# Side-chain replacements in a minibinder against a Microbulbifer hydrogenase maturation protease

The binder covers a largely helical surface of a hydrogenase maturation protease from Microbulbifer, where exposed hydrophobic side chains lie beside several acidic ones. All structures and binding outcomes here are predictions, with no experimental affinity data behind them.

Target sequence: MTASAIISLGSRYRGDDAVGPHILDSLRAQRLSLPCCIENGGDMPQLLEDWKDRRVTLLDAVMSAEHPPGTVLRLNGLTEEVPPSLCKTSSHGLNLGEALGLARILDRLPRQLSVYAVCGCKFDIGAPLSETVRAAADRITQELLTQLAMEEGGSSCMSNR

Starting binder, 81 residues: DDDDEDEEERRRRRKFRIYEAIARAILNRVTRRRLTAEELRRLMRLVRLFRDAARQLIEDEEDREEFDELIRELFRRLRQQ

Predicted starting complex, target first:
């Protein structure tokens, strides 16, 4: 069985960039058993290590001129082309598209990569999560809880086996 | 306290080793197979960005010098493609 991880790329203290950390906090508050949760913070070389040999859900915030704040972009990071909005979010000189390109060259892609990118509007240090982004985060949290419950149904052996 | 400082230092050294391992993997990959011109351009850009990010994380002078030499060799090999 391939281990799972939920990885957030955003900064906890920069407004809507905290959407990933917010989702992780919400999951932790609602479940005692979670896959590995990693707050990566946008360190793309570290990301290649964080996602090694794992089934990964990646949580990120983006700025987008094409979509209103709160819009959730969902993609399979291994089979779909990474949109330009995700190519602008790196805090350390590499963006997600570049990290994926490097990972492909090095044969270091994760086993699965599901990307949730929330379009934000306020990224100032110390700003709170905006209401529309928080609502999107809550929807993603519920989606992930449902997925985790479905996966654990088979492994919650006392009741099913 | 000392446990907090030791943990921070251990974390930074773990990050350095990850960056070093990635740089060595790139070097190994370039010596094994030719790259297309576009792949080479992309990889040279990525290596420069990777170098700059990694140097900010390396605090030990010996580790920094070692990493710099590895990066210089990597660029030398990339230019020879």
């Amino acid at each position: 069985m391939t281990a799972s991880a939920i990885i957030s790329l955003g900064s906890r203290y920069r407004g809507d960039d905290a959407v990933g950390p917010h989702i992780l906090d919400s999951l932790r508050a609602q479940r005692l058993s979670l896959p590995c949760c990693i707050e990566n913070g946008g360190d793309m070389p570290q990301l290649l290590e964080d996602w090694k040999d794992r089934r990964v859900t990646l949580l990120d915030a983006v700025m987008s001129a094409e979509h209103p704040p709160g819009t959730v972009l969902r993609l399979n990071g291994l089979t779909e082309e990474v949109p330009p909005s995700l190519c602008k979010t790196s805090s350390h000189g590499l963006n997600l598209g570049e990290a994926l390109g490097l990972a492909r060259i090095l044969d270091r892609l994760p086993r699965q990569l599901s990307v949730y990118a929330v379009c934000g509007c306020k990224f100032d240090i110390g700003a709170p999560l905006s209401e529309t982004v928080r609502a999107a985060a809550d929807r993603i949290t519920q989606e992930l809880l449902t997925q985790l419950a479905m996966e654990e149904g088979g492994s919650s052996c006392m009741s099913n086996r | 306290d000392d446990d907090d400082e030791d943990e921070e230092e251990r974390r930074r050294r773990r990050k350095f080793r990850i960056y070093e391992a990635i740089a060595r993997a790139i070097l190994n990959r370039v010596t094994r197979r030719r790259l297309t011109a576009e792949e080479l351009r992309r990889l040279m850009r990525l290596v420069r960005l990777f170098r700059d990010a990694a140097r900010q994380l390396i605090e030990d002078e010996e580790d920094r010098e070692e990493f710099d030499e590895l990066i210089r060799e990597l660029f030398r090999r990339l230019r020879q493609q």

One part of this surface runs from the target's loop residue Asp43 through helical Pro45 to Glu49. The other includes the target's Glu98, Leu102, Ile105 and Leu106. The binder's first helix spans both parts, and its second lies mainly against the latter. Each design is made from the running best and compared with it, beginning with the starting binder.

## Leu43→Ala

The predicted effect of Leu43→Ala on binding is strongly unfavorable. Leu43, in the binder's second helix, rests against the target's Ile105, and with alanine there the complex has no reliable placement. A methyl group is probably too short to maintain this hydrophobic contact. Leucine stays.

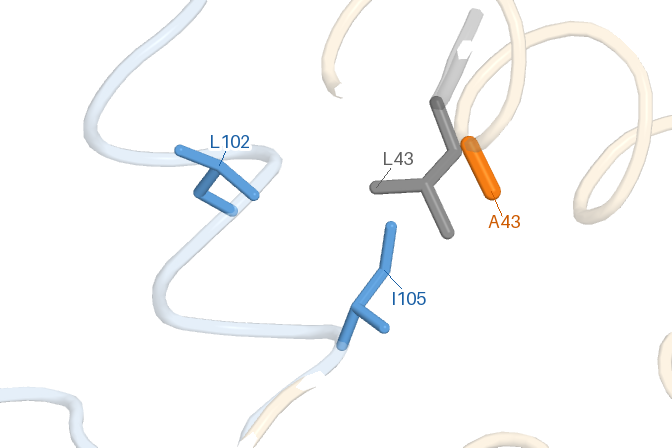
Binder Leu43→Ala near target Leu102 and Ile105, with the old side chain gray, the new one orange and the target's residues blue. Each close-up shows one of several predicted models, with close polar atoms joined by dashes; a bond that most other predictions lack is treated as absent in the text.

## Tyr19→Phe and Ala25→Phe

Together, Tyr19→Phe and Ala25→Phe probably leave the binder holding the target far less tightly, according to the prediction. In the first helix, Tyr19 hydrogen-bonds to the target's Asp43 and lies against Pro45, while Ala25 touches the target's Leu106. The variant cannot be placed with confidence. Phenylalanine removes the hydrogen-bonding hydroxyl at 19 and may crowd the interface at 25, but these effects cannot be separated. Neither replacement is kept.

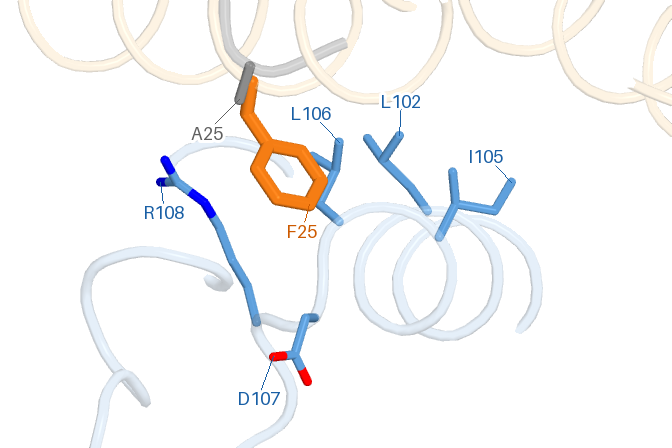
Binder Ala25→Phe, laid onto the earlier design's pose, near target Ile105, Leu106 and Arg108.

## Leu49→Phe

The Leu49→Phe substitution is predicted to be roughly neutral with respect to affinity. Leu49, in the second helix, contacts the target's Leu94 and Glu98, whereas phenylalanine retains only Glu98. The position appears to tolerate a ring without profiting from it, and the running best is unchanged.

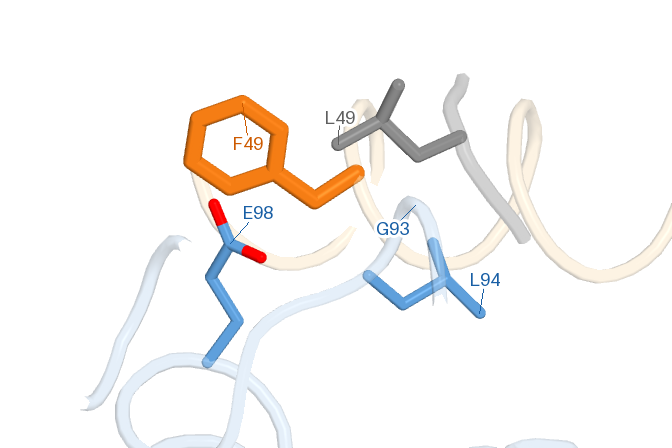
Binder Leu49→Phe beside target Leu94 and Glu98.

## Ile18→Glu

For Ile18→Glu, the computed effect on binding is unfavorable. Ile18, in the first helix, leans on the target's Glu49, and the glutamate variant has no dependable binding geometry. Replacing a hydrocarbon side chain with a carboxylate next to another carboxylate plausibly introduces repulsion. The replacement is dropped.

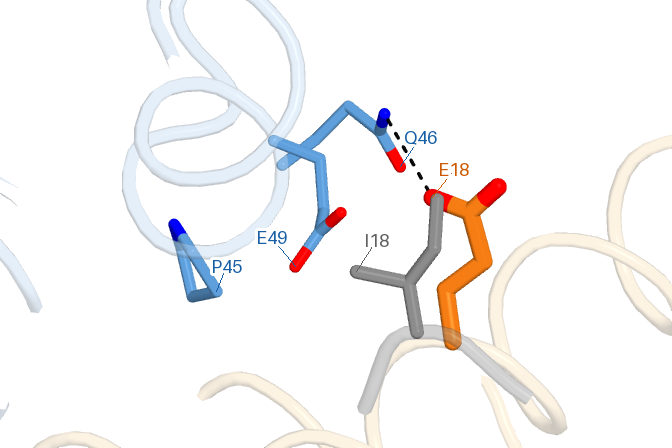
Binder Ile18→Glu near target Pro45, Gln46 and Glu49.

## Lys15→Asp and Ile22→Val

With Lys15→Asp and Ile22→Val, the binder is expected to bind much less tightly. Both sit in the first helix, where Lys15 forms a salt bridge with the target's Asp43 and Ile22 covers its Pro45 and Leu48. No convincing arrangement of the complex remains. Aspartate turns a complementary charge into a like charge, and valine shortens a hydrophobic contact. Either or both could be responsible, and neither is carried forward.

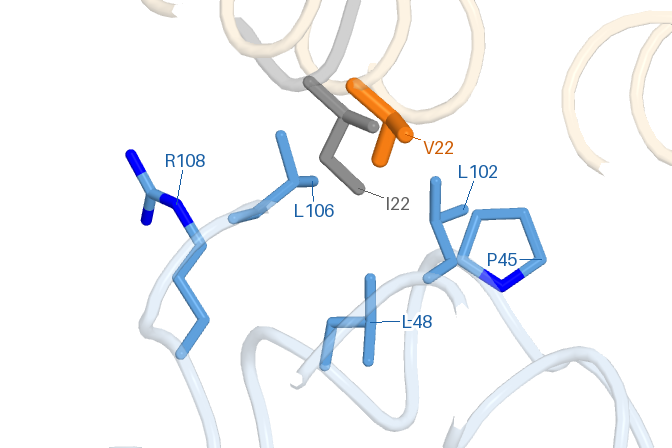
Binder Ile22→Val near target Pro45, Leu48 and Leu106.

## Leu46→Arg

The Leu46→Arg substitution sharply reduces predicted affinity. Leu46, in the second helix, lies against the target's Glu98 and Leu102; with arginine, the binder's position becomes uncertain. Although Glu98 offers an opposite charge, the cost of putting a guanidinium group against Leu102 probably outweighs any attraction. Leucine is retained.

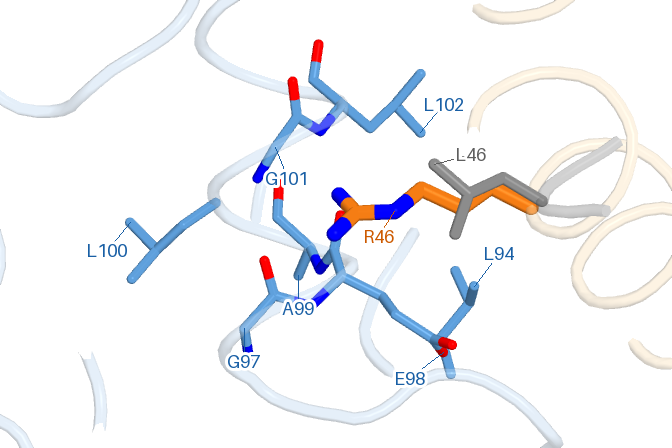
Binder Leu46→Arg, laid onto the earlier design's pose, near target Glu98, Gly101 and Leu102.

## Tyr19→Met

The modelled effect of Tyr19→Met on binding is highly unfavorable. Methionine has neither the hydroxyl that bonds to the target's Asp43 nor the ring that lies on Pro45, and the variant finds no well-defined position on the target. Hydrophobicity alone thus seems insufficient here, although the roles of ring and hydroxyl are not resolved. Tyr19 stays.

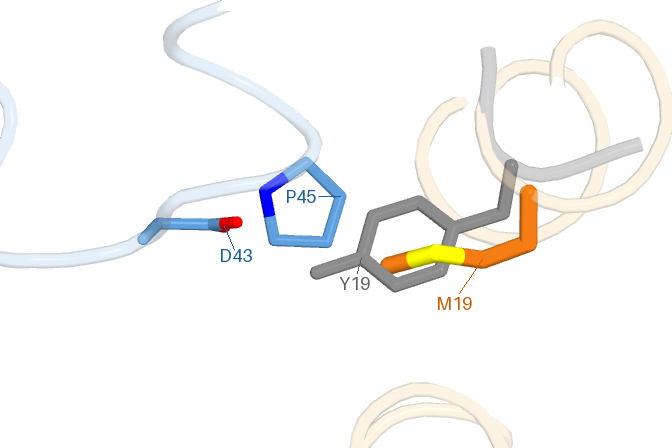
Binder Tyr19→Met beside target Asp43 and Pro45.

## Ile18→Met

Ile18→Met probably leaves the binder less tightly bound in the modelled complex. Where isoleucine meets the target's Glu49, methionine yields no trustworthy placement. Since methionine is uncharged, repulsion cannot be the whole explanation at this position. Both it and glutamate are longer and more flexible than isoleucine, which suggests a preference for a compact, β-branched side chain. The replacement is discarded.

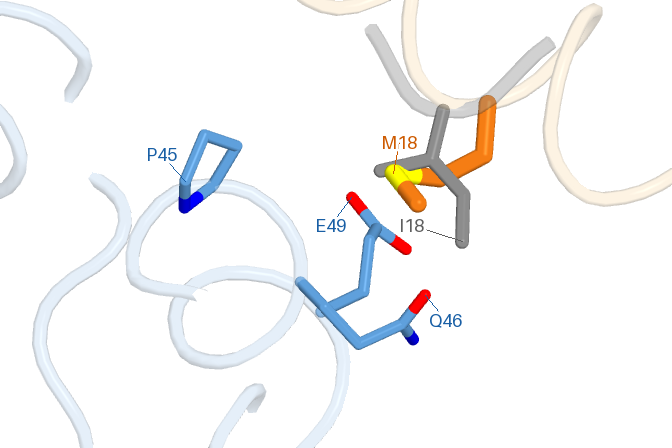
Binder Ile18→Met near target Pro45, Gln46 and Glu49.

## Leu46→Phe

The Leu46→Phe substitution is predicted to enhance affinity. The ring keeps the contact with the target's Leu102 and exchanges Glu98 for Leu94. Elsewhere, the binder's Arg29 gains a contact with the target's Leu106, and its Glu39 with Ile105. Unlike arginine, phenylalanine keeps this site nonpolar, though the benefit may owe as much to the neighboring adjustments as to the ring. This design becomes the running best.

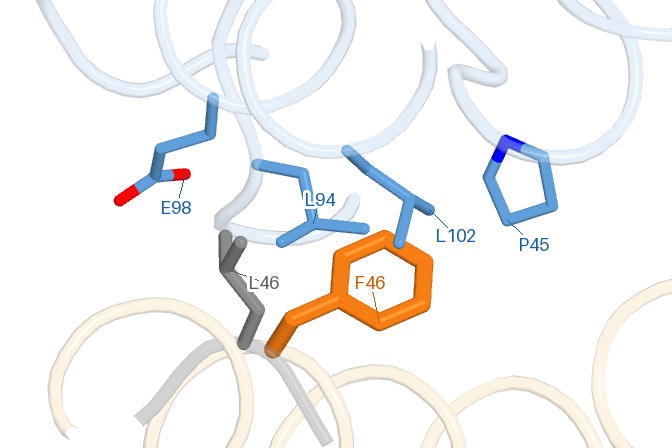
Binder Leu46→Phe among target Pro45, Leu94, Glu98 and Leu102.

## Glu39→Phe

The predicted effect of Glu39→Phe on binding is unfavorable. Glu39, in the second helix, touches the target's Ile105, and phenylalanine reaches both Ile105 and Leu102. The binder's Ile22 also gains a contact with the target's Pro45, but its Leu43 loses Ile105. The ring may displace a useful contact, consistent with the earlier sensitivity of Leu43. Glutamate is kept.

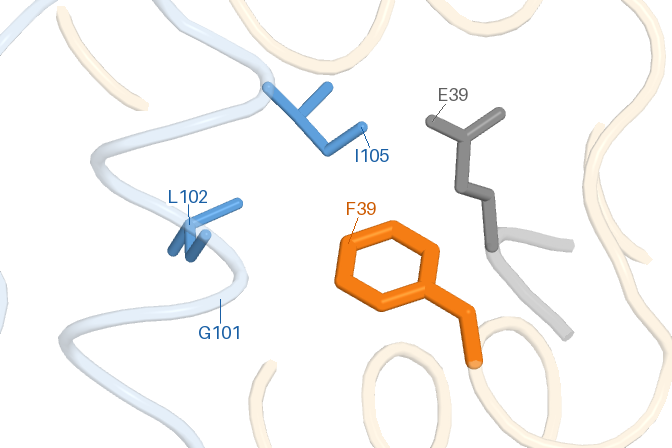
Binder Glu39→Phe near target Gly101, Leu102 and Ile105.

## Ile18→Val and Arg42→Leu

Ile18→Val with Arg42→Leu is expected to leave the binder holding the target more tightly. Valine preserves the contacts that Ile18 makes in the running best, with the target's Gln46 and Glu49. In the second helix, Arg42 only grazes the target's Gly101, whereas leucine settles against Glu98, Gly101 and Leu102. The binder's Ile22 gains the target's Arg108 and its Phe46 gains Pro45, while Ile26 loses Leu102 and Arg29 loses a hydrogen bond to the Ile105 backbone.

Closer nonpolar packing at 42 is a plausible explanation, but neither replacement is examined alone. Both enter the running best.

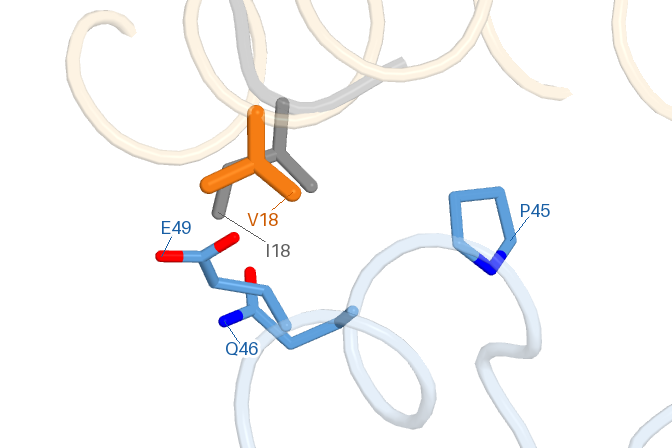
Binder Ile18→Val near target Pro45, Gln46 and Glu49.

## Phe46→Leu

The Phe46→Leu substitution enhances computed affinity. Phe46 at this stage contacts the target's Met44, Pro45 and Leu102; leucine keeps Met44 and Leu102 and trades Pro45 for Glu98. Along the first helix, Val18, Ala25 and Ile26 gain contacts with the target's Pro45, Leu106 and Leu102, respectively, while Ile22 loses Arg108.

This reverses an earlier favorable replacement, so the preferred size at 46 appears to depend on its surroundings. With Val18 and Leu42 present, the smaller side chain may let the first helix sit closer. The design becomes the running best.

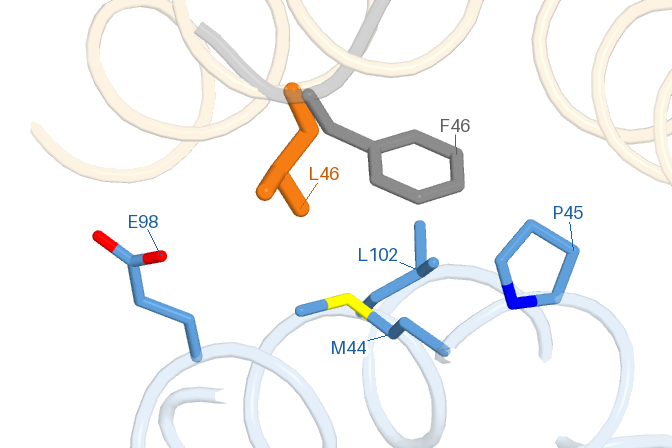
Binder Phe46→Leu among target Met44, Pro45, Glu98 and Leu102.

## Arg33→Met

For Arg33→Met, the modelled effect on binding is strongly unfavorable. Position 33 lies in a binder loop, and neither side chain touches the target consistently. Nevertheless, the binder's Leu46 loses the target's Met44 and Glu98, and its Phe50 also loses Met44. The local contacts do not explain this result; an indirect effect on the loop or on overall charge is possible. Arg33 is retained.

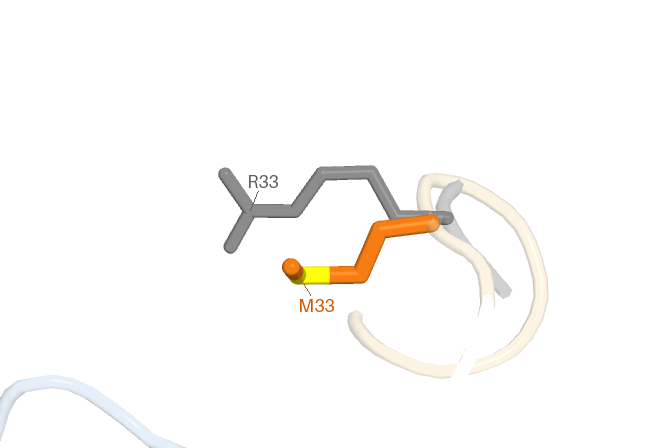
Binder Arg33→Met, with no target residue close enough to be drawn.

## Arg29→Ala

Arg29→Ala probably loosens the binder's predicted hold on the target. Arg29, in the first helix, lies against the target's Ile105, while alanine merely brushes Leu106. Arginine makes no hydrogen bond there in the running best, so the loss more likely reflects the packing that its long side chain provides. The replacement is not kept.

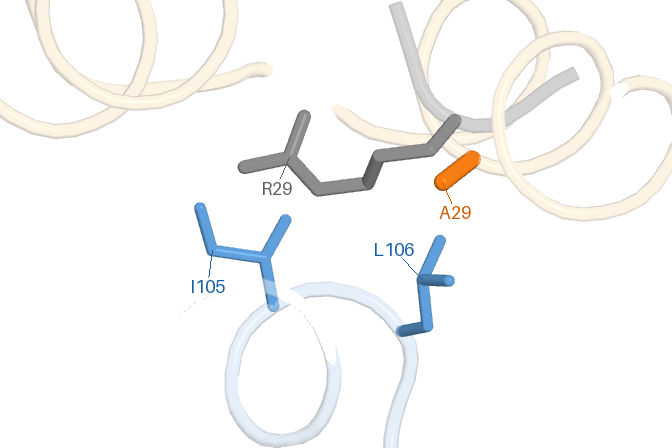
Binder Arg29→Ala near target Ile105 and Leu106.

## Phe50→Trp

The Phe50→Trp substitution is predicted to reduce affinity. At this second-helix position, both rings contact the target's Met44, Pro45 and Leu102. With tryptophan, however, the binder's Tyr19 loses its hydrogen bond to the target's Asp43, and its Leu46 loses Glu98. The larger ring seems to disturb its neighbors without reaching any new target residue. Phenylalanine stays.

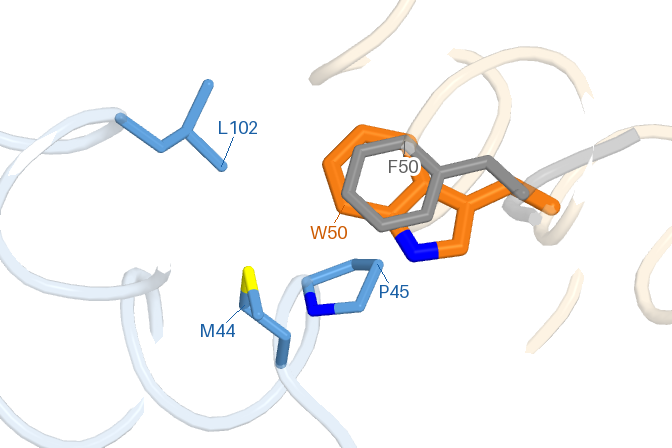
Binder Phe50→Trp against target Met44, Pro45 and Leu102.

## Phe50→Met

The computed effect of Phe50→Met on binding is approximately null. Methionine keeps the target's Pro45 but gives up Met44 and Leu102. The binder's Leu42 gains Leu102 and Ile105, and its Ile22 exchanges Leu48 for Arg108, while Val18 loses Pro45 and Ala25 loses Leu106. These shifts may roughly cancel, suggesting that position 50 need not be aromatic. The running best is unchanged.

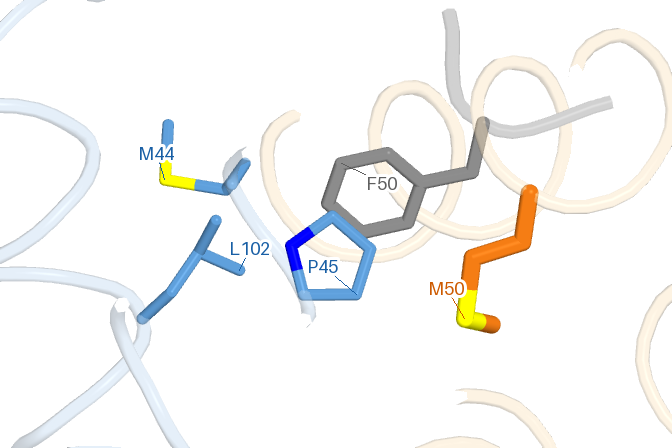
Binder Phe50→Met near target Met44, Pro45 and Leu102.

## Arg29→Trp and Leu46→Arg

Arg29→Trp with Leu46→Arg is expected to leave the binder far less tightly bound. Trp29 keeps the contact with the target's Ile105 and adds a hydrogen bond to its backbone. Arg46 meets the target's Gly101 and Leu102, giving up leucine's contacts with Met44 and Glu98. The binder shifts, and its Val18, Ala25 and Glu39 lose Pro45, Leu106 and Ile105, respectively. Arg46 is the likelier cause, given its effect alone in an earlier design, but the contribution of Trp29 is unknown. Neither is kept.

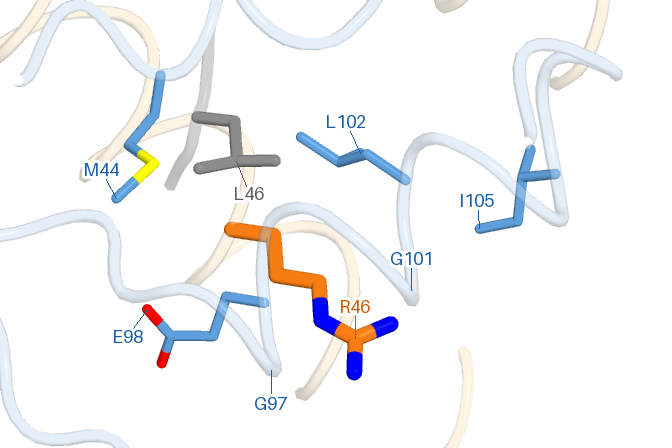
Binder Leu46→Arg near target Met44, Glu98, Gly101 and Leu102.

## The best design

The best design overall is the one produced by Phe46→Leu. It differs from the start only by Ile18→Val and Arg42→Leu, has a confidently modelled interface, and is predicted to bind far better.

Final binder sequence: DDDDEDEEERRRRRKFRVYEAIARAILNRVTRRRLTAEELRLLMRLVRLFRDAARQLIEDEEDREEFDELIRELFRRLRQQ

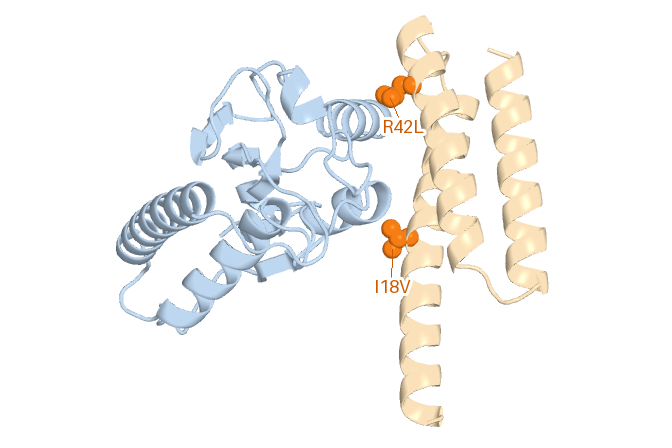
The whole final complex, with the target pale blue, the binder pale orange and the side chains that differ from the start as orange spheres.

## What this target favors

The predictions favor moderately sized hydrophobic side chains over the target's Met44, Pro45, Leu102 and Ile105. On the binder, this means leucine at 43, a nonpolar residue at 46 (leucine in the final setting), and phenylalanine or methionine at 50. They also favor a compact, branched residue at 18, with Val18 and Leu42 supported as a pair. Ile22, Ala25 and Ile26 complete the modelled hydrophobic face, although none is varied alone.

Among polar residues, the predictions favor Tyr19 at the target's Asp43, the long Arg29 against Ile105, and Arg33 despite its lack of steady contact. The binder's Lys15 and Arg45 form salt bridges with the target's Asp43 and Glu98, but their individual contributions are not established.

The replacements to avoid, by prediction, are arginine at 46, glutamate or methionine at 18, methionine at 19 or 33, and truncation to alanine at 29 or 43. Added bulk is also disfavored where it appears to disrupt neighboring contacts, as with phenylalanine at 39 and tryptophan at 50.